# Mutating an antibody against a NifU N-terminal domain protein

The target is a NifU N-terminal domain-containing protein from Sporolactobacillus, possibly just one domain of it.

Target sequence: MRMKMQHTPNPNAMKFTAEHPIFSERVEIFKNSHTDSPLLKHLIELKGIDSLFGYKDFLTICKVPEAAWENLLPLIENEFDHFQQ

Starting antibody Fv: VH: QVQLVQSGAEVKKPGSSVKVSCKASGGTLSNYIVSWVRQAPGQGLEWMGGIDPDLGTTNYAQKFQGRVTITADESTSTAYMELSSLRSEDTAVYYCARGDPIEFRYISLGYGDEVIWGQGTTVTVSS VL: QSALTQPASVSASPGQSITISCTGTSSDVGRFDYVSWYQQHPGKAPKLLIFDVSNRPSGVSHRFSGSKSGNTASLTISGLQAEDEADYYCSSDSISEGYVFGTGTKVTVL

The site on the target combines strand residues, including Lys15, Glu28, Asp50, Phe53, Tyr55 and Thr60, with loop residues such as Thr8, Pro9, Asn10, Arg26 and Lys56. Numbering runs sequentially along each chain, following no antibody scheme.

All structures and binding effects here are a model's predictions, plausible guesses rather than measurements. Each trial mutates the best design so far and is compared with it.

## Heavy-chain D100S

What happens when Asp100 in CDR-H3 becomes serine?

Predicted affinity decreases sharply. Asp100 lies against the target's Tyr55 and forms a salt bridge with its Lys56. The variant cannot be placed reliably, but neutral serine could not keep that charge pairing, which probably explains the loss.

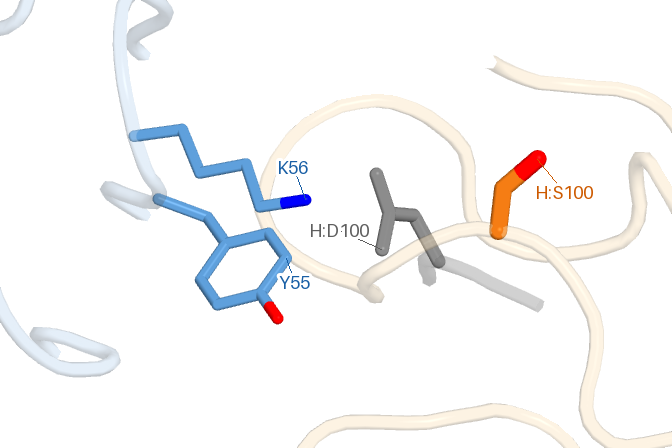
Heavy-chain D100S overlaid on the earlier pose near Tyr55 and Lys56, with the old side chain gray, the new one orange and target residues blue. Dashes in these pictures mark polar contacts in a single prediction; the text follows the consensus of the predictions, so the two can differ.

## Heavy-chain E103W/Y106F

How do tryptophan and phenylalanine fare at these CDR-H3 positions?

The predicted effect is strongly negative. Glu103 hydrogen-bonds to the target's Asn10 and touches Thr60, while Tyr106 rests on target Pro9. No dependable pose emerges. Replacing a carboxylate with a bulky ring seems more disruptive than removing a hydroxyl, but either could be responsible.

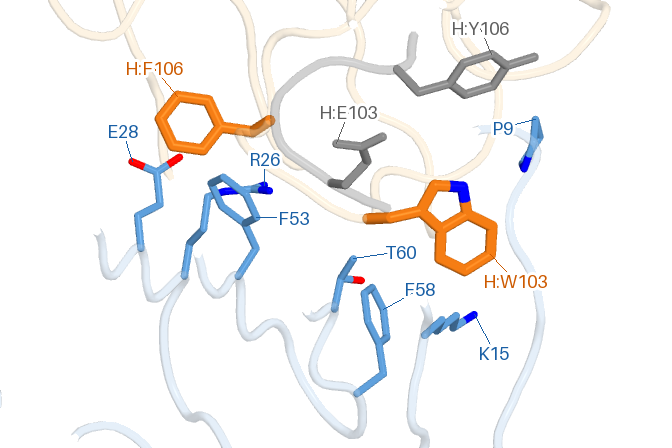
Heavy-chain E103W/Y106F with target residues including Pro9, Lys15 and Thr60.

## Heavy-chain N31Y/Y106P

What about tyrosine in CDR-H1 together with proline in CDR-H3?

Predicted binding is much weaker. Asn31 meets the target's Arg26 and makes a backbone hydrogen bond with its Tyr55. The new arrangement is uncertain: tyrosine may crowd that spot, or proline may distort the loop that covers target Pro9.

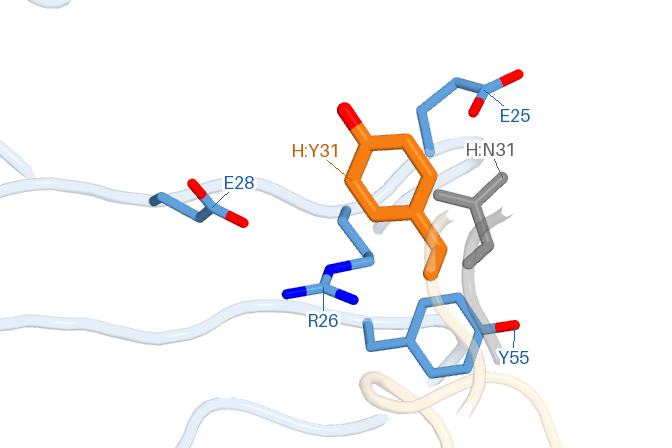
Heavy-chain N31Y superimposed on the earlier pose beside target Arg26 and Tyr55.

## Heavy-chain I102D/F104W

What do aspartate and a larger ring do in the middle of CDR-H3?

The pair is predicted to destabilize the complex severely, leaving no trustworthy pose. Ile102 sits against the target's Thr8 and Lys15, with a backbone hydrogen bond to Thr60. Phe104 covers target Glu28, Phe30, Ser51, Leu52 and Phe53. Burying a charge could be costly, as could overfilling that patch.

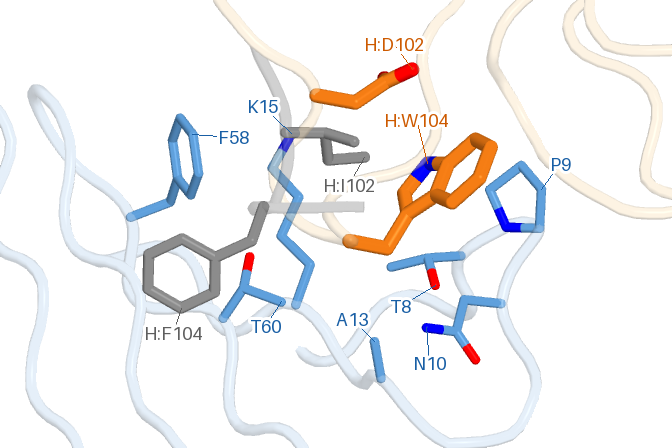
Heavy-chain I102D/F104W overlaid on the earlier pose, with target Thr8, Lys15 and Thr60 among the residues drawn.

## Heavy-chain L55R/F104I

What follows from arginine in CDR-H2 and isoleucine in CDR-H3?

Predicted affinity increases, and both mutations are carried forward. Leu55 only grazes the target's Arg26 and Glu28, whereas Arg55 forms a salt bridge with Glu28, despite lying near the positive Arg26. Ile104 keeps target Glu28, Phe30 and Phe53 but gives up Ser51 and Leu52, and heavy-chain Asn31 stops packing against Arg26. The salt bridge is a plausible source of the gain, though the mutations are not tested separately.

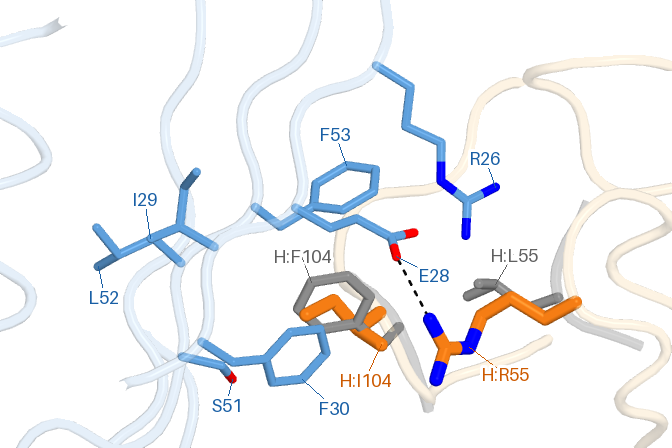
Heavy-chain L55R/F104I with target Arg26, Glu28, Phe30 and Phe53.

## Light-chain D93T

What does threonine do in place of Asp93 in CDR-L3?

Predicted binding weakens greatly. Both residues touch the target's Pro9, and heavy-chain Asn31 and Asp54 even gain contact with target Arg26. These contacts do not explain the drop.

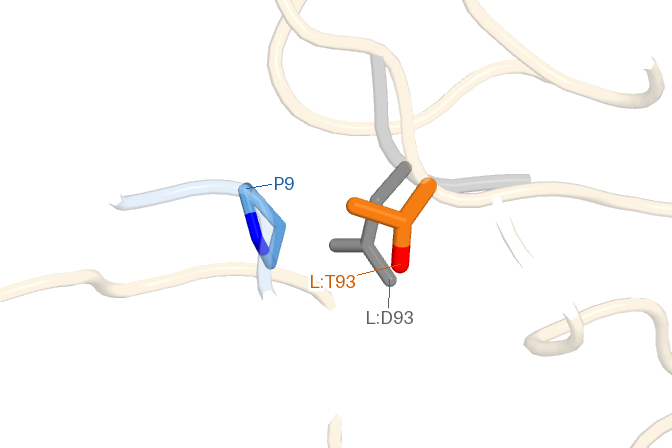
Light-chain D93T beside target Pro9.

## Heavy-chain I104F and light-chain Y34F

What if phenylalanine returns to CDR-H3 and also replaces a CDR-L1 tyrosine?

Predicted affinity falls steeply, and the pose becomes uncertain. Ile104 contacts the target's Glu28, Phe30 and Phe53. Tyr34 touches target Gln6 and Lys15 and hydrogen-bonds to the backbone of His7. Since the starting design accommodates Phe104, the missing hydroxyl is a reasonable suspect, although the ring might also suit Arg55 poorly.

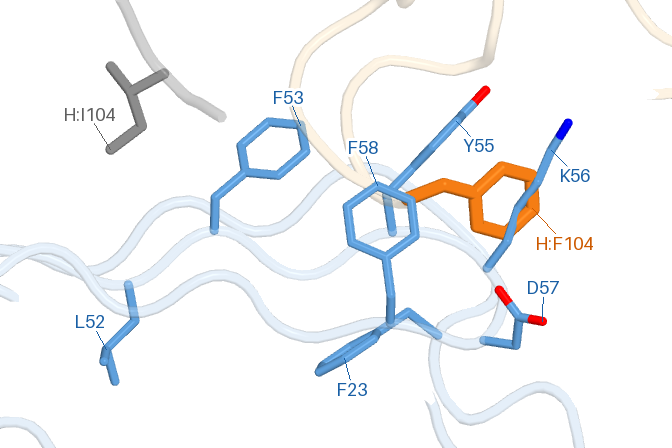
Heavy-chain I104F superimposed on the earlier pose, with target Leu52, Phe53 and Tyr55.

## Light-chain D93W

How does tryptophan fare at this CDR-L3 position?

The predicted effect is large and negative. Trp93 reaches the target's Thr8 as well as Pro9, and heavy-chain Tyr111 gains a hydrogen bond to target Lys15. With threonine also faring badly, aspartate may contribute through its charge or by shaping the loop in a way the contacts do not reveal.

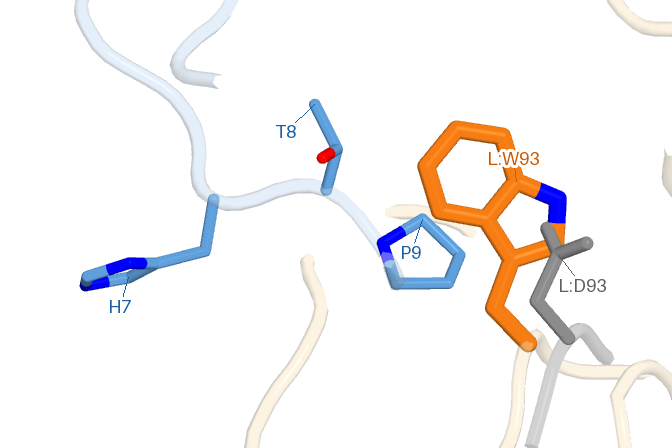
Light-chain D93W with target His7, Thr8 and Pro9.

## Heavy-chain P101A/E114Y

What comes of placing alanine and tyrosine near opposite ends of CDR-H3?

Predicted binding is far weaker, with no reliable placement. Pro101 lies against the target's Phe53 and Tyr55, and Glu114 forms a salt bridge with its Lys56. Alanine offers less nonpolar surface and tyrosine has no negative charge, so either may contribute.

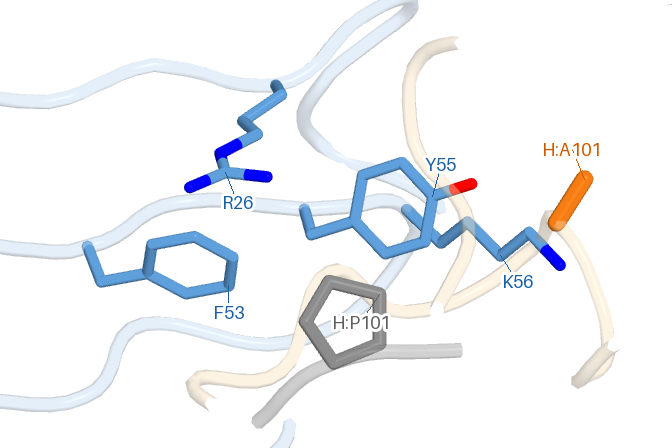
Heavy-chain P101A overlaid on the earlier pose near target Phe53 and Tyr55.

## Heavy-chain I102L/R105Y

What happens with leucine and tyrosine at these CDR-H3 positions?

The pair is predicted to stabilize the complex and joins the best design so far. Leu102 keeps isoleucine's contacts with the target's Thr8 and Lys15 and the backbone hydrogen bond to Thr60, but loses Phe58. Arg105's salt bridge with target Asp50 gives way to a hydrogen bond from Tyr105, which also rests against target Cys62.

Elsewhere, heavy-chain Asp54 gains contact with target Arg26, and Asp100 hydrogen-bonds to target Tyr55. Tyrosine's combination of a polar tip and a flat ring may help, but the credit belongs to the pair.

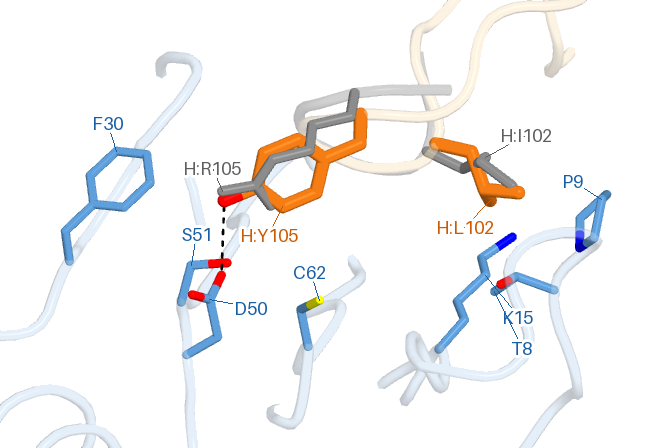
Heavy-chain I102L/R105Y with target Thr8, Lys15, Asp50 and Cys62.

## Heavy-chain P101F

What does phenylalanine do in place of this CDR-H3 proline?

Predicted binding is stronger, so the mutation stays. Proline touches the target's Phe53 and Tyr55, while Phe101 contacts only Phe53, perhaps making a better fit ring against ring.

The wider interface shifts too. Heavy-chain Asn31 moves its backbone hydrogen bond from target Tyr55 to Arg26, while Asp52 loses its salt bridge and Asp54 its packing with that arginine. Light-chain Phe32 gains contact with target His7, and Asp33 hydrogen-bonds to target Gln6. The benefit may partly reflect this resettling.

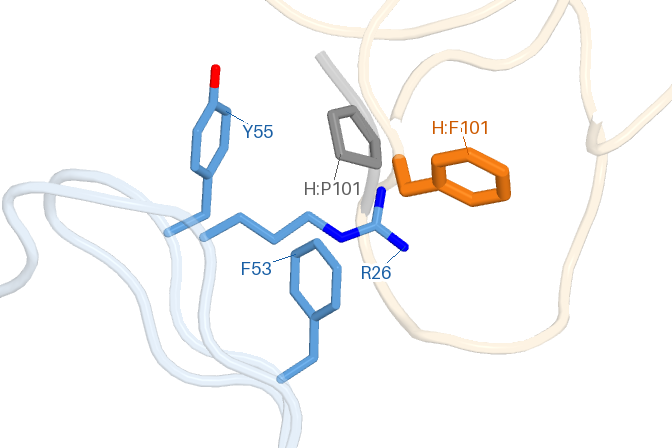
Heavy-chain P101F with target Arg26, Phe53 and Tyr55.

## Heavy-chain Y106M and light-chain F32M

What if methionines replace rings in CDR-H3 and CDR-L1?

Predicted affinity decreases substantially. Met106 still touches the target's Pro9, but Met32 makes no lasting contact where Phe32 covers target His7, Thr8 and Pro9. Light-chain Ile95 reaches Pro9, while Asp33 loses its hydrogen bond to target Gln6. Flexible chains may cover this loop less well than flat rings.

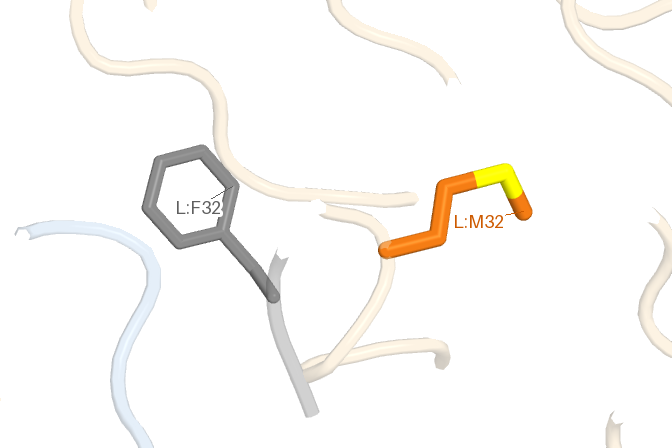
Light-chain F32M, with the old binder laid onto the new pose and no target residue near enough to draw.

## Heavy-chain I104D

How does aspartate fare at this CDR-H3 position?

It is predicted to destabilize the complex greatly, and no credible pose results. Ile104 lies against the target's Phe30, Phe53 and Glu28. Aspartate would bring a negative charge to nonpolar rings and another acid, a likely mismatch on both counts.

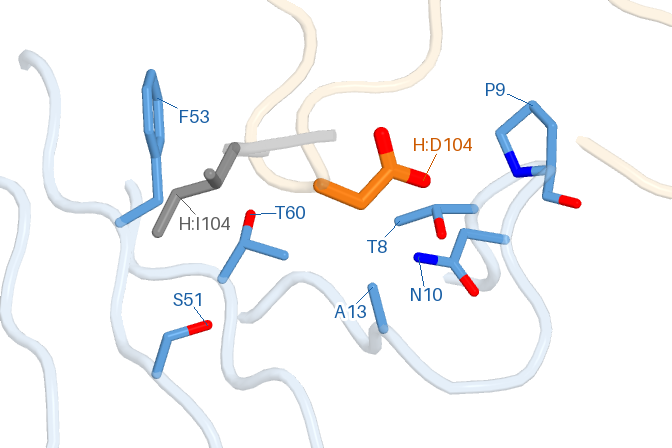
Heavy-chain I104D superimposed on the earlier pose, with target Ser51, Phe53 and Thr60.

## Heavy-chain E103F and light-chain F32H

What follows from phenylalanine in CDR-H3 and histidine in CDR-L1?

The predicted effect is heavily negative. Phe103 touches the target's Thr8, Pro9, Asn10 and Thr60, but loses glutamate's hydrogen bond to Asn10 and contact with Ala13. His32 keeps target Thr8 and Pro9 but not His7.

Heavy-chain Asp52 and Asp54 gain salt bridges with target Arg26, while the hydrogen bonds from Asn31 to Arg26 and from Tyr105 to target Asp50 disappear. The new contacts apparently cannot offset those lost.

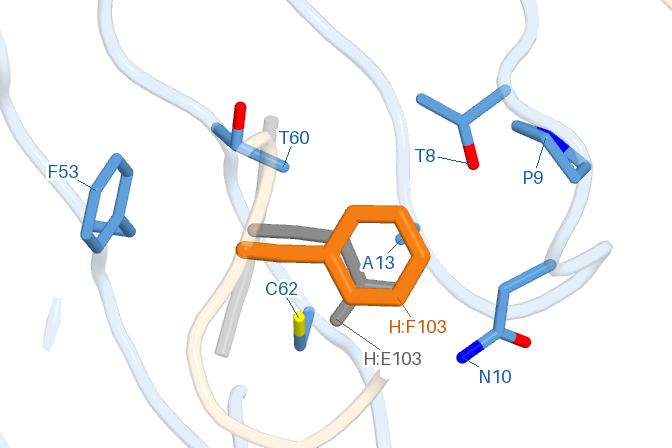
Heavy-chain E103F with target Thr8, Pro9, Asn10 and Thr60.

## Light-chain F32Y

What does adding a hydroxyl to this CDR-L1 ring do?

Predicted affinity is essentially unchanged, and Phe32 is kept. Tyrosine covers the same target residues, His7, Thr8 and Pro9, suggesting that the shared ring is what counts. A new salt bridge between light-chain Asp33 and target Lys4 brings no evident gain.

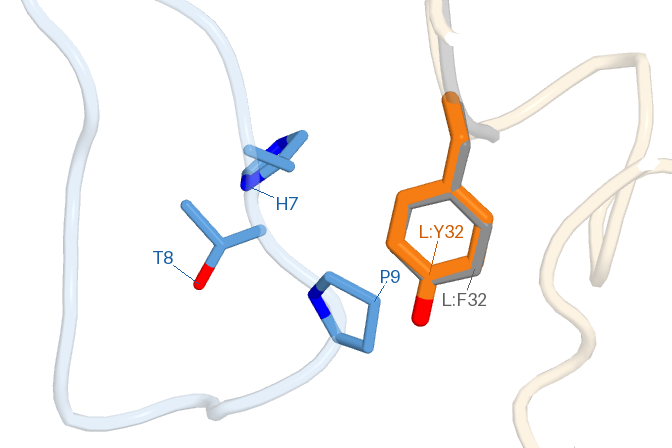
Light-chain F32Y against target His7, Thr8 and Pro9.

## Heavy-chain D100Y/Y106R

What happens with tyrosine and arginine at these CDR-H3 positions?

Predicted binding is much weaker, and the pose is unresolved. Like serine earlier, tyrosine cannot supply Asp100's salt bridge with the target's Lys56. Arginine also replaces the ring on target Pro9, so it may add to the loss.

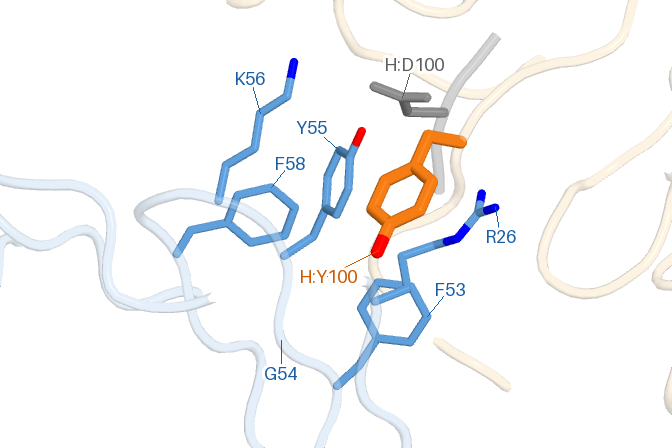
Heavy-chain D100Y with target Phe53, Tyr55 and Lys56.

## Heavy-chain R55S/E103L

How do serine in CDR-H2 and leucine in CDR-H3 fare together?

Predicted affinity drops sharply, with no dependable structure. Serine cannot reproduce Arg55's salt bridge with the target's Glu28, and leucine's side chain cannot hydrogen-bond to target Asn10 as Glu103 does. Either loss could matter.

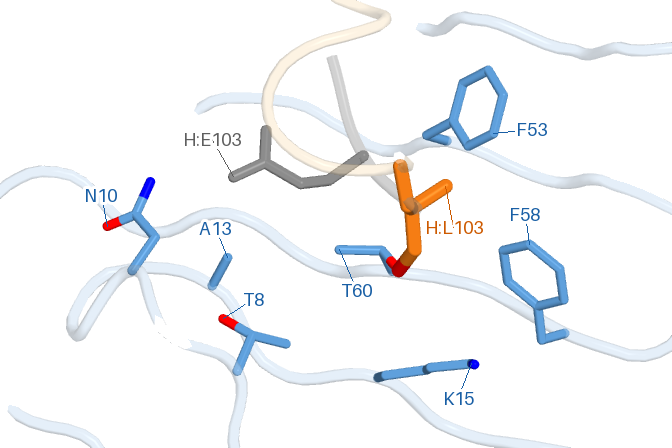
Heavy-chain E103L with target Asn10, Ala13 and Thr60.

## Heavy-chain I104L and light-chain D33N

What do these conservative swaps in CDR-H3 and CDR-L1 do?

The predicted effect is negative. Leu104 keeps isoleucine's contacts with the target's Glu28, Phe30 and Phe53, but Asn33 only brushes target Gln6, to which aspartate hydrogen-bonds. That lost bond is the visible difference, though leucine's shape could also play a part.

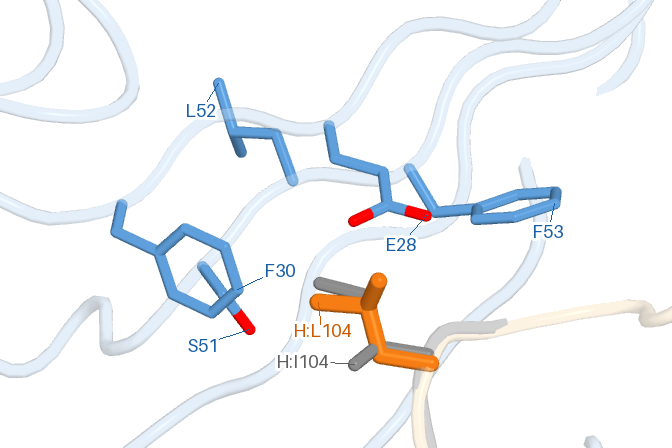
Heavy-chain I104L with target Glu28, Phe30 and Phe53.

## The final design

The best design overall carries heavy-chain L55R/P101F/I102L/F104I/R105Y and the original light chain. Its predicted binding is far stronger than the starting design's, and its interface is modelled with confidence.

Final sequences: VH: QVQLVQSGAEVKKPGSSVKVSCKASGGTLSNYIVSWVRQAPGQGLEWMGGIDPDRGTTNYAQKFQGRVTITADESTSTAYMELSSLRSEDTAVYYCARGDFLEIYYISLGYGDEVIWGQGTTVTVSS VL: QSALTQPASVSASPGQSITISCTGTSSDVGRFDYVSWYQQHPGKAPKLLIFDVSNRPSGVSHRFSGSKSGNTASLTISGLQAEDEADYYCSSDSISEGYVFGTGTKVTVL

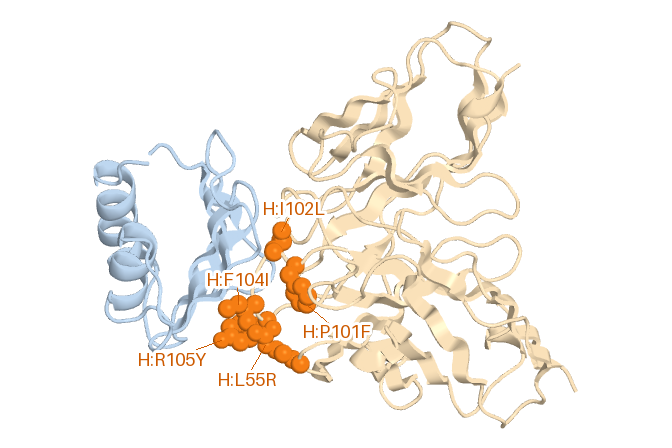
The final complex, with the target pale blue, the binder pale orange and side chains that differ from the start as orange spheres.

## What does this target want from a binder?

The predictions favor a CDR-H3 that lays nonpolar side chains across the target's strands: heavy-chain Phe101 on Phe53, Leu102 by Lys15 with its backbone bonded to Thr60, and Ile104 on Phe30 and Phe53.

Around these, they favor matched polar partners. Heavy-chain Asp100 pairs with target Lys56, Arg55 with target Glu28, Glu103 with target Asn10, and Tyr105 with target Asp50. Of these, only Asp100 is tested alone.

At the target's Gln6-to-Pro9 stretch, the favored arrangement has phenylalanine or tyrosine at light-chain 32, hydrogen bonds from light-chain Asp33 and Tyr34, and heavy-chain Tyr106 on Pro9, although much of this evidence comes from paired mutations. Light-chain Asp93 is preferred over both alternatives tried.

The predictions argue against an acid at heavy-chain 104, against removing the charge at heavy-chain 100 and, less certainly, against hydrophobic replacements for heavy-chain Glu103. Extra contacts alone are no assurance of stronger predicted binding.